# Side-chain choices in an antibody against Fe2+ transport system protein A

An arginine, set among leucines on a helix, was the most distinctive residue of this site on Fe2+ transport system protein A. Arginine combines a positively charged tip with a long hydrocarbon stem, so it can meet both polar and nonpolar partners.

Target sequence: MDLSHVSTHQKVLIKAIHAQNVLKKRLLSLGLSVGKTVEVVETSLQKNTIKLALGFSSVALRLEEAKLIEVEALS

Starting antibody Fv: VH: QVQLQQSGPRLVRPSQTLSLTCAISGDSISKALRDWSWIRQSPSRGLEWLGRTDFRLGWTNDYAVSVKSRITVNPDTSRNQFTLQLNSVTPEDTALYYCARTSQLPPPAGFDYWGQGTLVTVSS VL: QSALTQPASVSGSPGQSITISCTGTSSDIGKYDDVSWYQQHPDKAPKVLLYDVSKRPSGVSSRFSGSKSGNTASLTISGLQAEDQADYHCSSNADGYEVVFGGGTKLTVL

In silico complex, binder last:
Amino acid sequence: MDLSHVSTHQKVLIKAIHAQNVLKKRLLSLGLSVGKTVEVVETSLQKNTIKLALGFSSVALRLEEAKLIEVEALS
Amino acid sequence: QVQLQQSGPRLVRPSQTLSLTCAISGDSISKALRDWSWIRQSPSRGLEWLGRTDFRLGWTNDYAVSVKSRITVNPDTSRNQFTLQLNSVTPEDTALYYCARTSQLPPPAGFDYWGQGTLVTVSS
Amino acid sequence: QSALTQPASVSGSPGQSITISCTGTSSDIGKYDDVSWYQQHPDKAPKVLLYDVSKRPSGVSSRFSGSKSGNTASLTISGLQAEDQADYHCSSNADGYEVVFGGGTKLTVL
């Protein structure tokens, strides 16, 4: 499943990043890489954004960007 | 179909600012997963990427180191266009200027749409 | 002076195969797998032929192929045709979110 469909407060493992070019580089520089665990903090359909927690930091993405990130739910 | 239409002056004097406009049809400058660049071409340097603007969580610009001190790329969402401003031009800035789009979706295809080109001469 | 080095010109006869090289550094071609190639006919804007080293957009002939080894990318055109006579440009992403181009190669079909 992709990151844009993950529920608030759910933790997921990043399995693949399908973004290309500059977007792929920007996502990696934000700490979003294969094998990283993230938690969805907030999703805003009005702003078309999703906010993630990565340990001590947080990252915001557009929902279109999140659709390019394949994840697996953590039990 | 996406089209990029360029406009701007053909002659600019040394030390002045070169300004060009790229109007977009068939796409939106504020849509996710694409970015908008200016590229120039001269016989001596070939193609040279100058800079880009894209909308991610606000407007983000990247510029080539060679022009970073003189360049601004400005989006205009109300007119669905973007502009190049290059300050303090010299005759070495004489070139054929293109605007171009890049997709960040797979499959990406490099610079997939280009404007028609604008030949700018910098001369006194 | 371009960041990527291409031969200034190459030539071939109809039906032959030719290869155009594009040499960069460990900070561009050697690091990123996003080499693109562009064909440019006189008085026209460049048109993308290949992206991601070897992938063809829809509508681009399979006569065009690409590869990369170390810091050098290659465009190969098989079965040369008169319409292949054009300028060819390579590009790569580079550090600092920059894009770098080669100096261009003029292909003459004799």

All structures and outcomes were computed predictions, and none was checked by experiment. Binder residues carry H: or L: for the heavy or light chain, numbered sequentially along each chain rather than by an antibody scheme. Target residues, such as that arginine, R26, have no prefix. Each candidate made one replacement in the template, the best design up to that point.

## 1. H:F55S

H:F55S, in CDR-H2, made the modelled interaction weaker. Neither the starting design nor this candidate could be placed reliably on the target, so contacts offered no explanation.

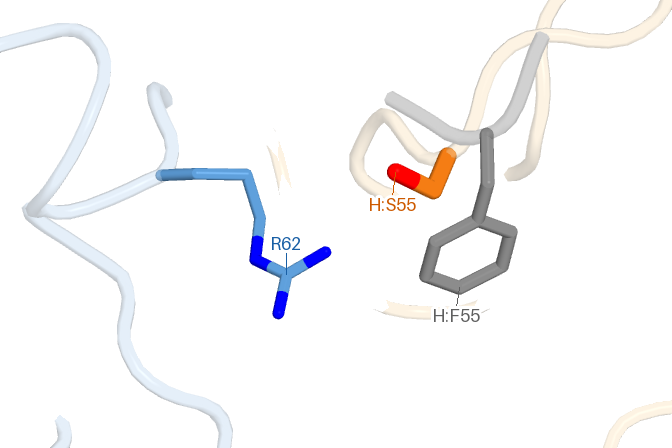
H:F55S beside R62, with the old side chain in gray, the new one in orange and the target in blue. The close-ups each come from a single predicted structure, whose polar contacts are dashed; some don't hold up in repeat predictions, and the text doesn't count them.

## 2. H:F55V

With H:F55V, the modelled interaction also got weaker. Valine kept the position nonpolar while removing the ring, but the binder's placement remained too uncertain to interpret.

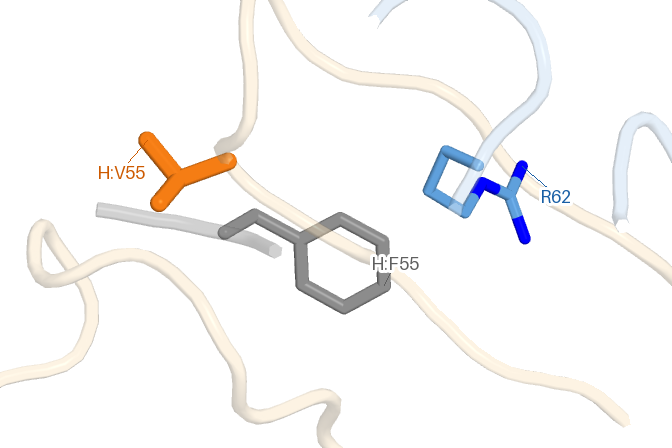
H:F55V beside target R62.

## 3. H:R56F

The CDR-H2 replacement H:R56F made the modelled interaction far stronger, and this candidate became the template. The binder now took a well-defined position, with the phenylalanine against L23, R26, L27, L30, L61 and E65. This leucine-rich patch probably suited a nonpolar ring much better than a charge, which is costly to bury.

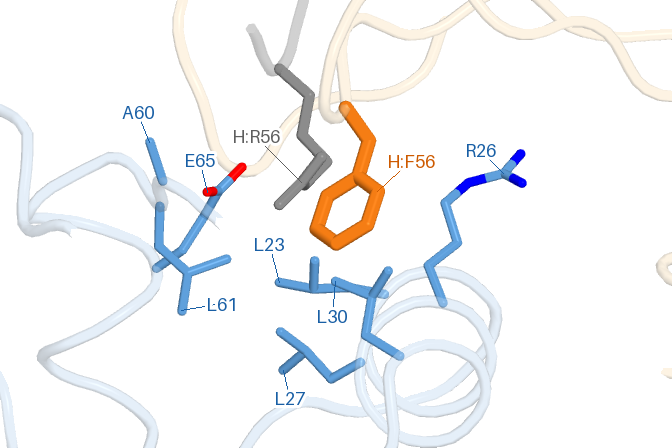
H:R56F with target L23, R26, L27, L30, A60, L61 and E65.

## 4. H:F56Y

After H:F56Y, the modelled interaction was far weaker. Tyrosine added only a hydroxyl, yet the complex lost its reliable arrangement. The leucine patch may have had neither room nor a hydrogen-bond partner for that group.

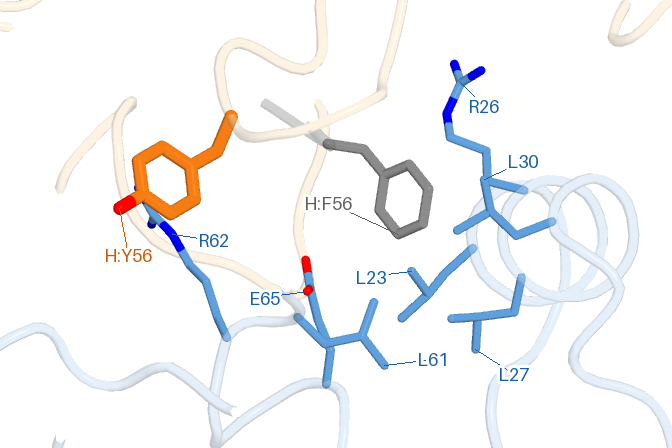
H:F56Y laid onto the template's pose, with target L23, R26, L27, L30, L61, R62 and E65.

## 5. H:A32R

In CDR-H1, H:A32R weakened the modelled interaction. Alanine had rested against R62, E64 and E65, whereas arginine touched only R62 and brought a like charge close to it. H:P108 gained contact with Q20, but R62 lost its contact with H:F55 and its hydrogen bond to the H:S30 backbone. Repulsion and bulk were both plausible causes.

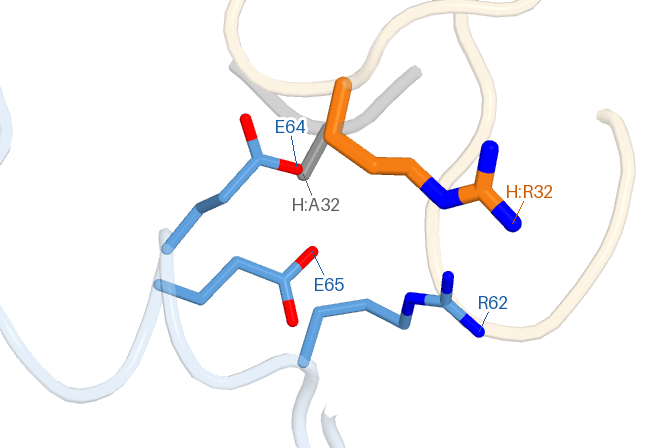
H:A32R with target R62, E64 and E65.

## 6. H:L57W

A far weaker modelled interaction followed H:L57W in CDR-H2. Leucine had touched L30, and tryptophan reached V59 and A60 as well, but neighbouring H:F56 lost contact with L61. The large indole may have made its extra contacts by unseating the phenylalanine.

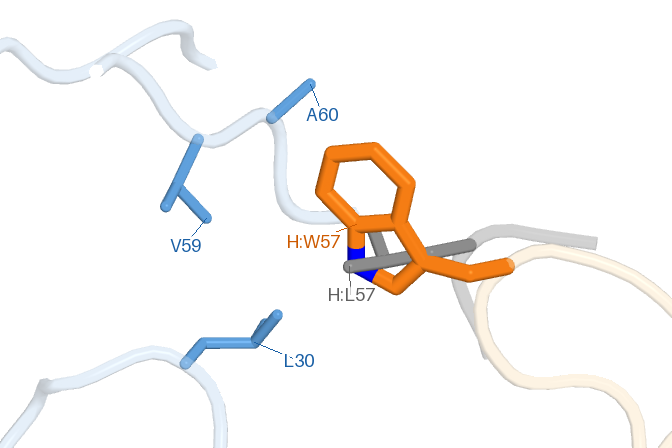
H:L57W with target L30, V59 and A60.

## 7. H:A32S

H:A32S left the modelled interaction weaker. Serine stayed against R62 and E65 but no longer met E64. Taken with the arginine result, this suggested a preference for a side chain both small and nonpolar.

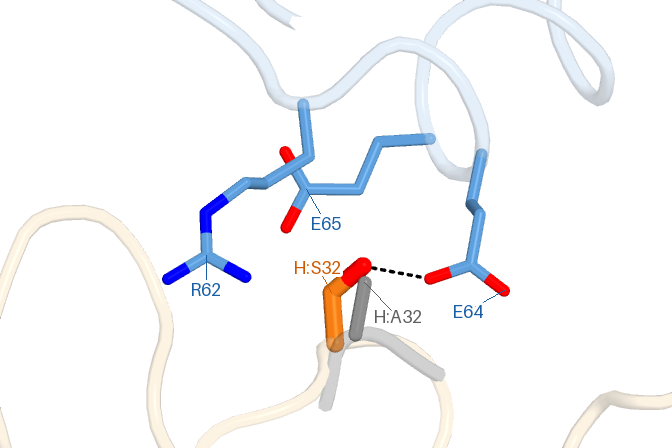
H:A32S with target R62, E64 and E65.

## 8. L:N93T

With L:N93T, in CDR-L3, the modelled interaction became weaker. Threonine still hydrogen-bonded to N21 but lacked asparagine's close packing against it, perhaps because its branched shape fitted less well. A new hydrogen bond from the H:F55 backbone to R62 apparently did not compensate.

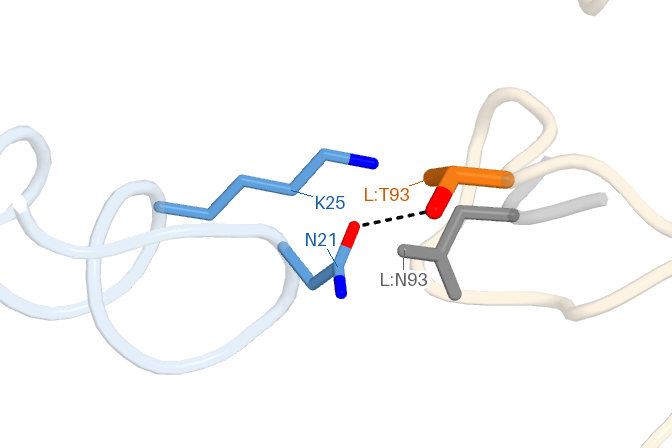
L:N93T with target N21 and K25.

## 9. H:F56L

H:F56L greatly weakened the modelled interaction, and the binder's position became uncertain. Since leucine is also hydrophobic, the patch seemed to need the size or flat shape of phenylalanine too.

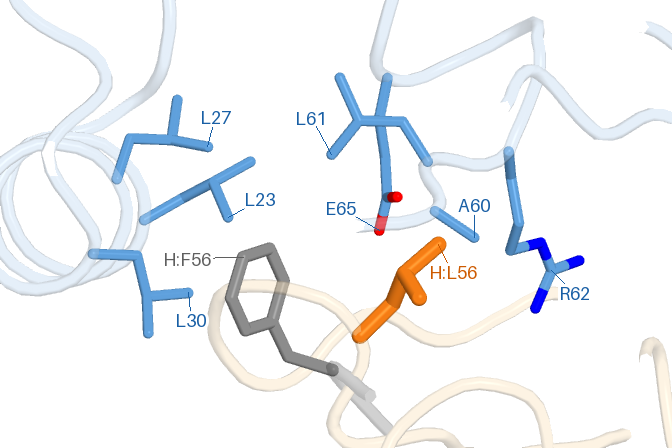
H:F56L with target L23, L27, L30, A60, L61, R62 and E65.

## 10. H:R52N

The candidate carrying H:R52N, in CDR-H2, had a far weaker modelled interaction. The arginine had sat near the like charge of R26, yet replacing it left no dependable binding arrangement. That contact did not explain the result; the arginine may have supported the loop's shape.

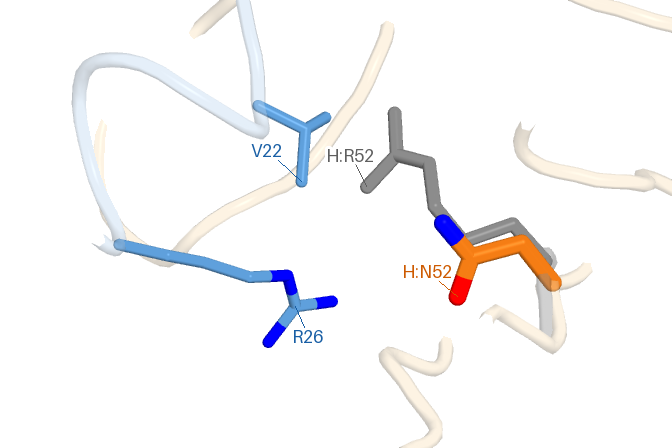
H:R52N with target V22 and R26.

## 11. H:F56N

With H:F56N, the modelled interaction got far weaker, and no clear placement emerged. A small polar amide was presumably a poor substitute for the ring among the target's leucines.

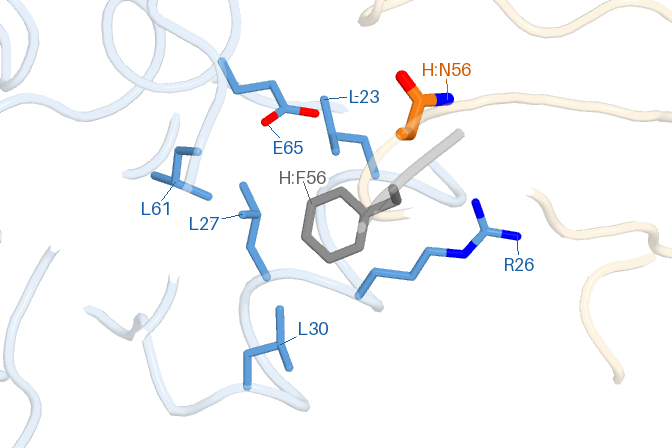
H:F56N with target L23, R26, L27, L30, L61 and E65.

## 12. H:D54E

H:D54E, in CDR-H2, left the modelled interaction about the same, so the template kept aspartate. Both acids formed a salt bridge with R26. The longer glutamate also lay against that arginine, with no evident benefit.

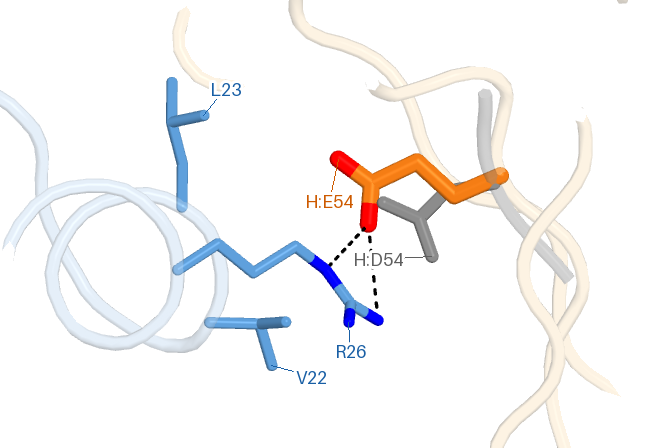
H:D54E with target V22, L23 and R26.

## 13. H:T60E

The modelled interaction hardly changed with H:T60E, also in CDR-H2, and threonine stayed. Glutamate kept the packing against R26 and added a salt bridge, while H:D54 gained packing there too. With H:D54 already pairing with R26, another charge may have offered little beyond the cost of shedding its water.

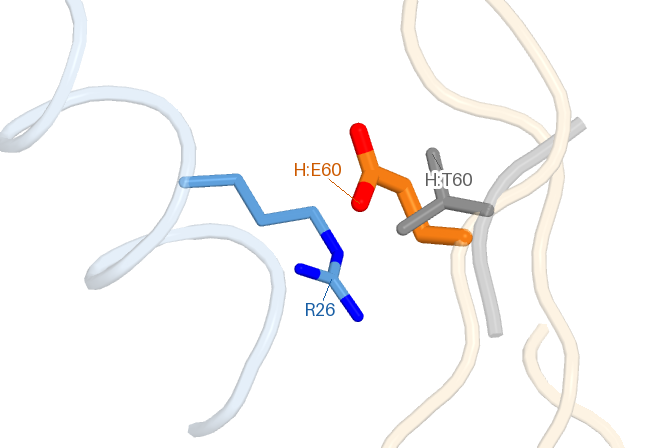
H:T60E beside target R26.

## 14. H:F55S

H:F55S, now made in the template containing H:F56, strengthened the modelled interaction and was carried forward. Phenylalanine had leaned against R62, whereas serine hydrogen-bonded to it. The same replacement had been unfavorable in candidate 1, so serine probably helped only once H:F56 held the loop against the target.

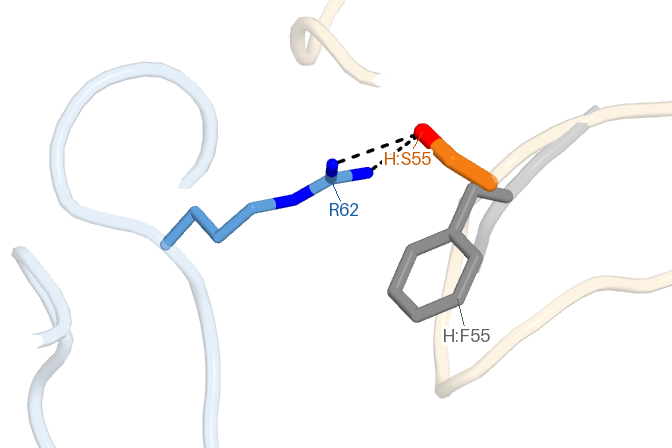
H:F55S beside target R62.

## 15. H:L57I

H:L57I made the modelled interaction weaker. Both isomers touched L30, so the contacts did not account for the difference. Like the tryptophan result, it hinted that shape mattered here as well as hydrophobicity.

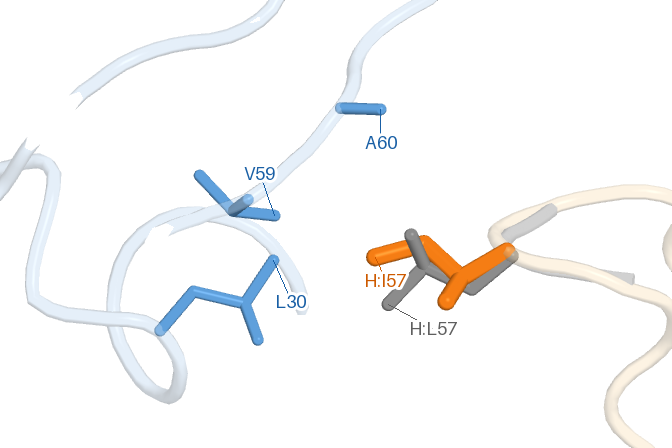
H:L57I with target L30, V59 and A60.

## 16. H:T60Q

With H:T60Q, the modelled interaction got stronger, and this candidate became the template. Glutamine lay against R26 as threonine had, leaving the gain unexplained by contacts alone. It may have offered glutamate's reach without the cost of partly burying a charge.

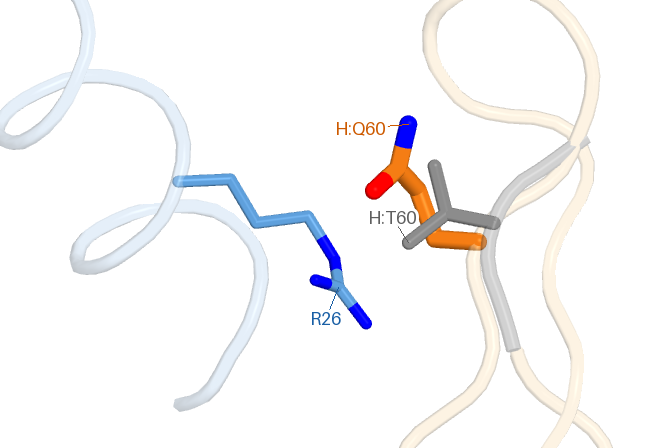
H:T60Q beside target R26.

## 17. H:D54W

A weaker modelled interaction resulted from H:D54W. Tryptophan exchanged the salt bridge to R26 for packing against V22, L23 and R26. Elsewhere, H:R34 gained a salt bridge with E64 and H:R52 no longer sat near R26, but H:S55 lost its hydrogen bond to R62 and H:Q60 its contact with R26. The lost pairings seemingly outweighed the added surface.

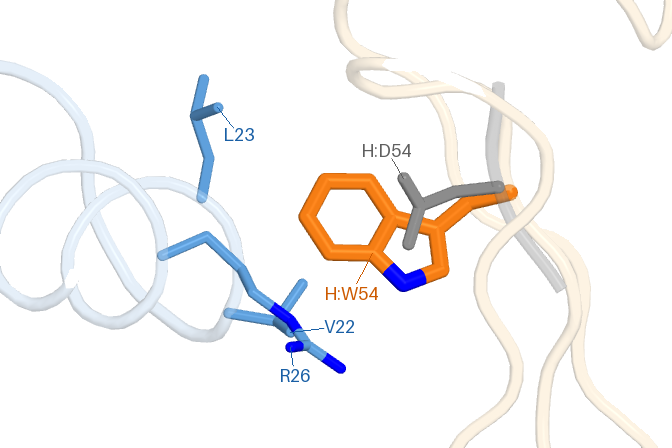
H:D54W with target V22, L23 and R26.

## 18. L:Y32Q

After L:Y32Q, in CDR-L1, the modelled interaction was essentially unchanged, and the template retained tyrosine. The ring had rested against K25, whereas glutamine made no lasting target contact. New contacts may have offset the loss: L:D34 touched N21, and the L:G96 backbone hydrogen-bonded to K25.

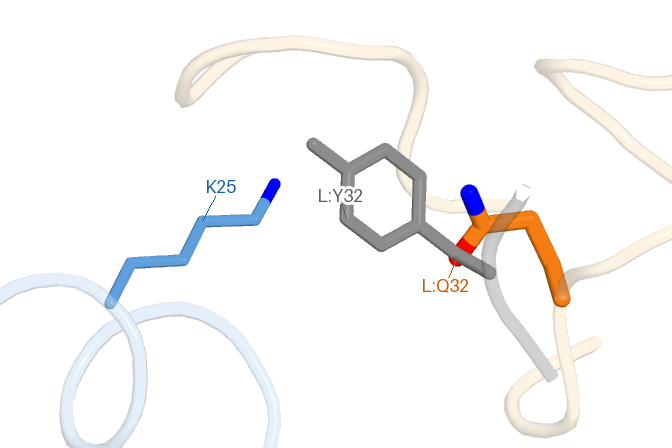
L:Y32Q beside target K25.

## The final design and the target's preferences

Candidate 16 was the best overall, carrying H:R56F, H:F55S and H:T60Q. Its interface was confidently predicted, and its modelled interaction was far stronger than that of the starting design.

Final sequence: VH: QVQLQQSGPRLVRPSQTLSLTCAISGDSISKALRDWSWIRQSPSRGLEWLGRTDSFLGWQNDYAVSVKSRITVNPDTSRNQFTLQLNSVTPEDTALYYCARTSQLPPPAGFDYWGQGTLVTVSS VL: QSALTQPASVSGSPGQSITISCTGTSSDIGKYDDVSWYQQHPDKAPKVLLYDVSKRPSGVSSRFSGSKSGNTASLTISGLQAEDQADYHCSSNADGYEVVFGGGTKLTVL

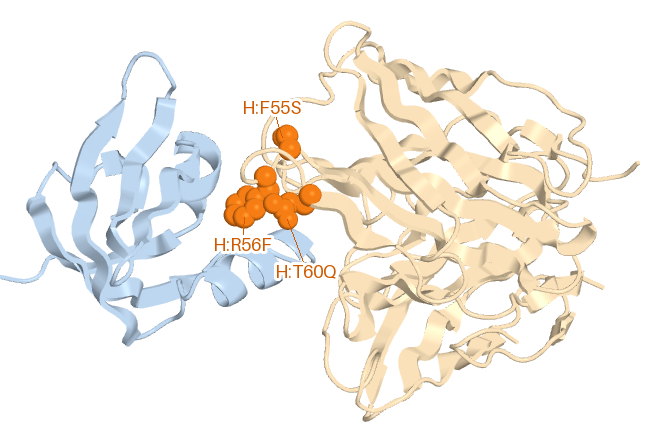
The whole final complex, with the target in pale blue, the binder in pale orange and side chains that differ from the start as orange spheres.

CDR-H2 formed the centre of this interface, covering the leucine patch and engaging R26, which also made a salt bridge with framework residue H:D62. CDR-H1 met R62, E64 and E65, H:Q104 of CDR-H3 met Q20 and L23, and the light chain met N21 and K25.

Above all, the predictions favored phenylalanine at H:56 for the leucine patch; arginine, tyrosine, leucine and asparagine all fared far worse. Beside it they favored leucine at H:57 and, with the phenylalanine in place, a hydrogen-bonding serine at H:55. Around R26 they preferred an acid at H:54, neutral glutamine at H:60 and, despite its charge, arginine at H:52. Small, nonpolar alanine suited H:32 and asparagine suited L:93, while L:32 accepted tyrosine or glutamine. They disfavored tryptophan at H:54 or H:57 and isoleucine at H:57, and gave no reward for extra contacts that came at the expense of established ones.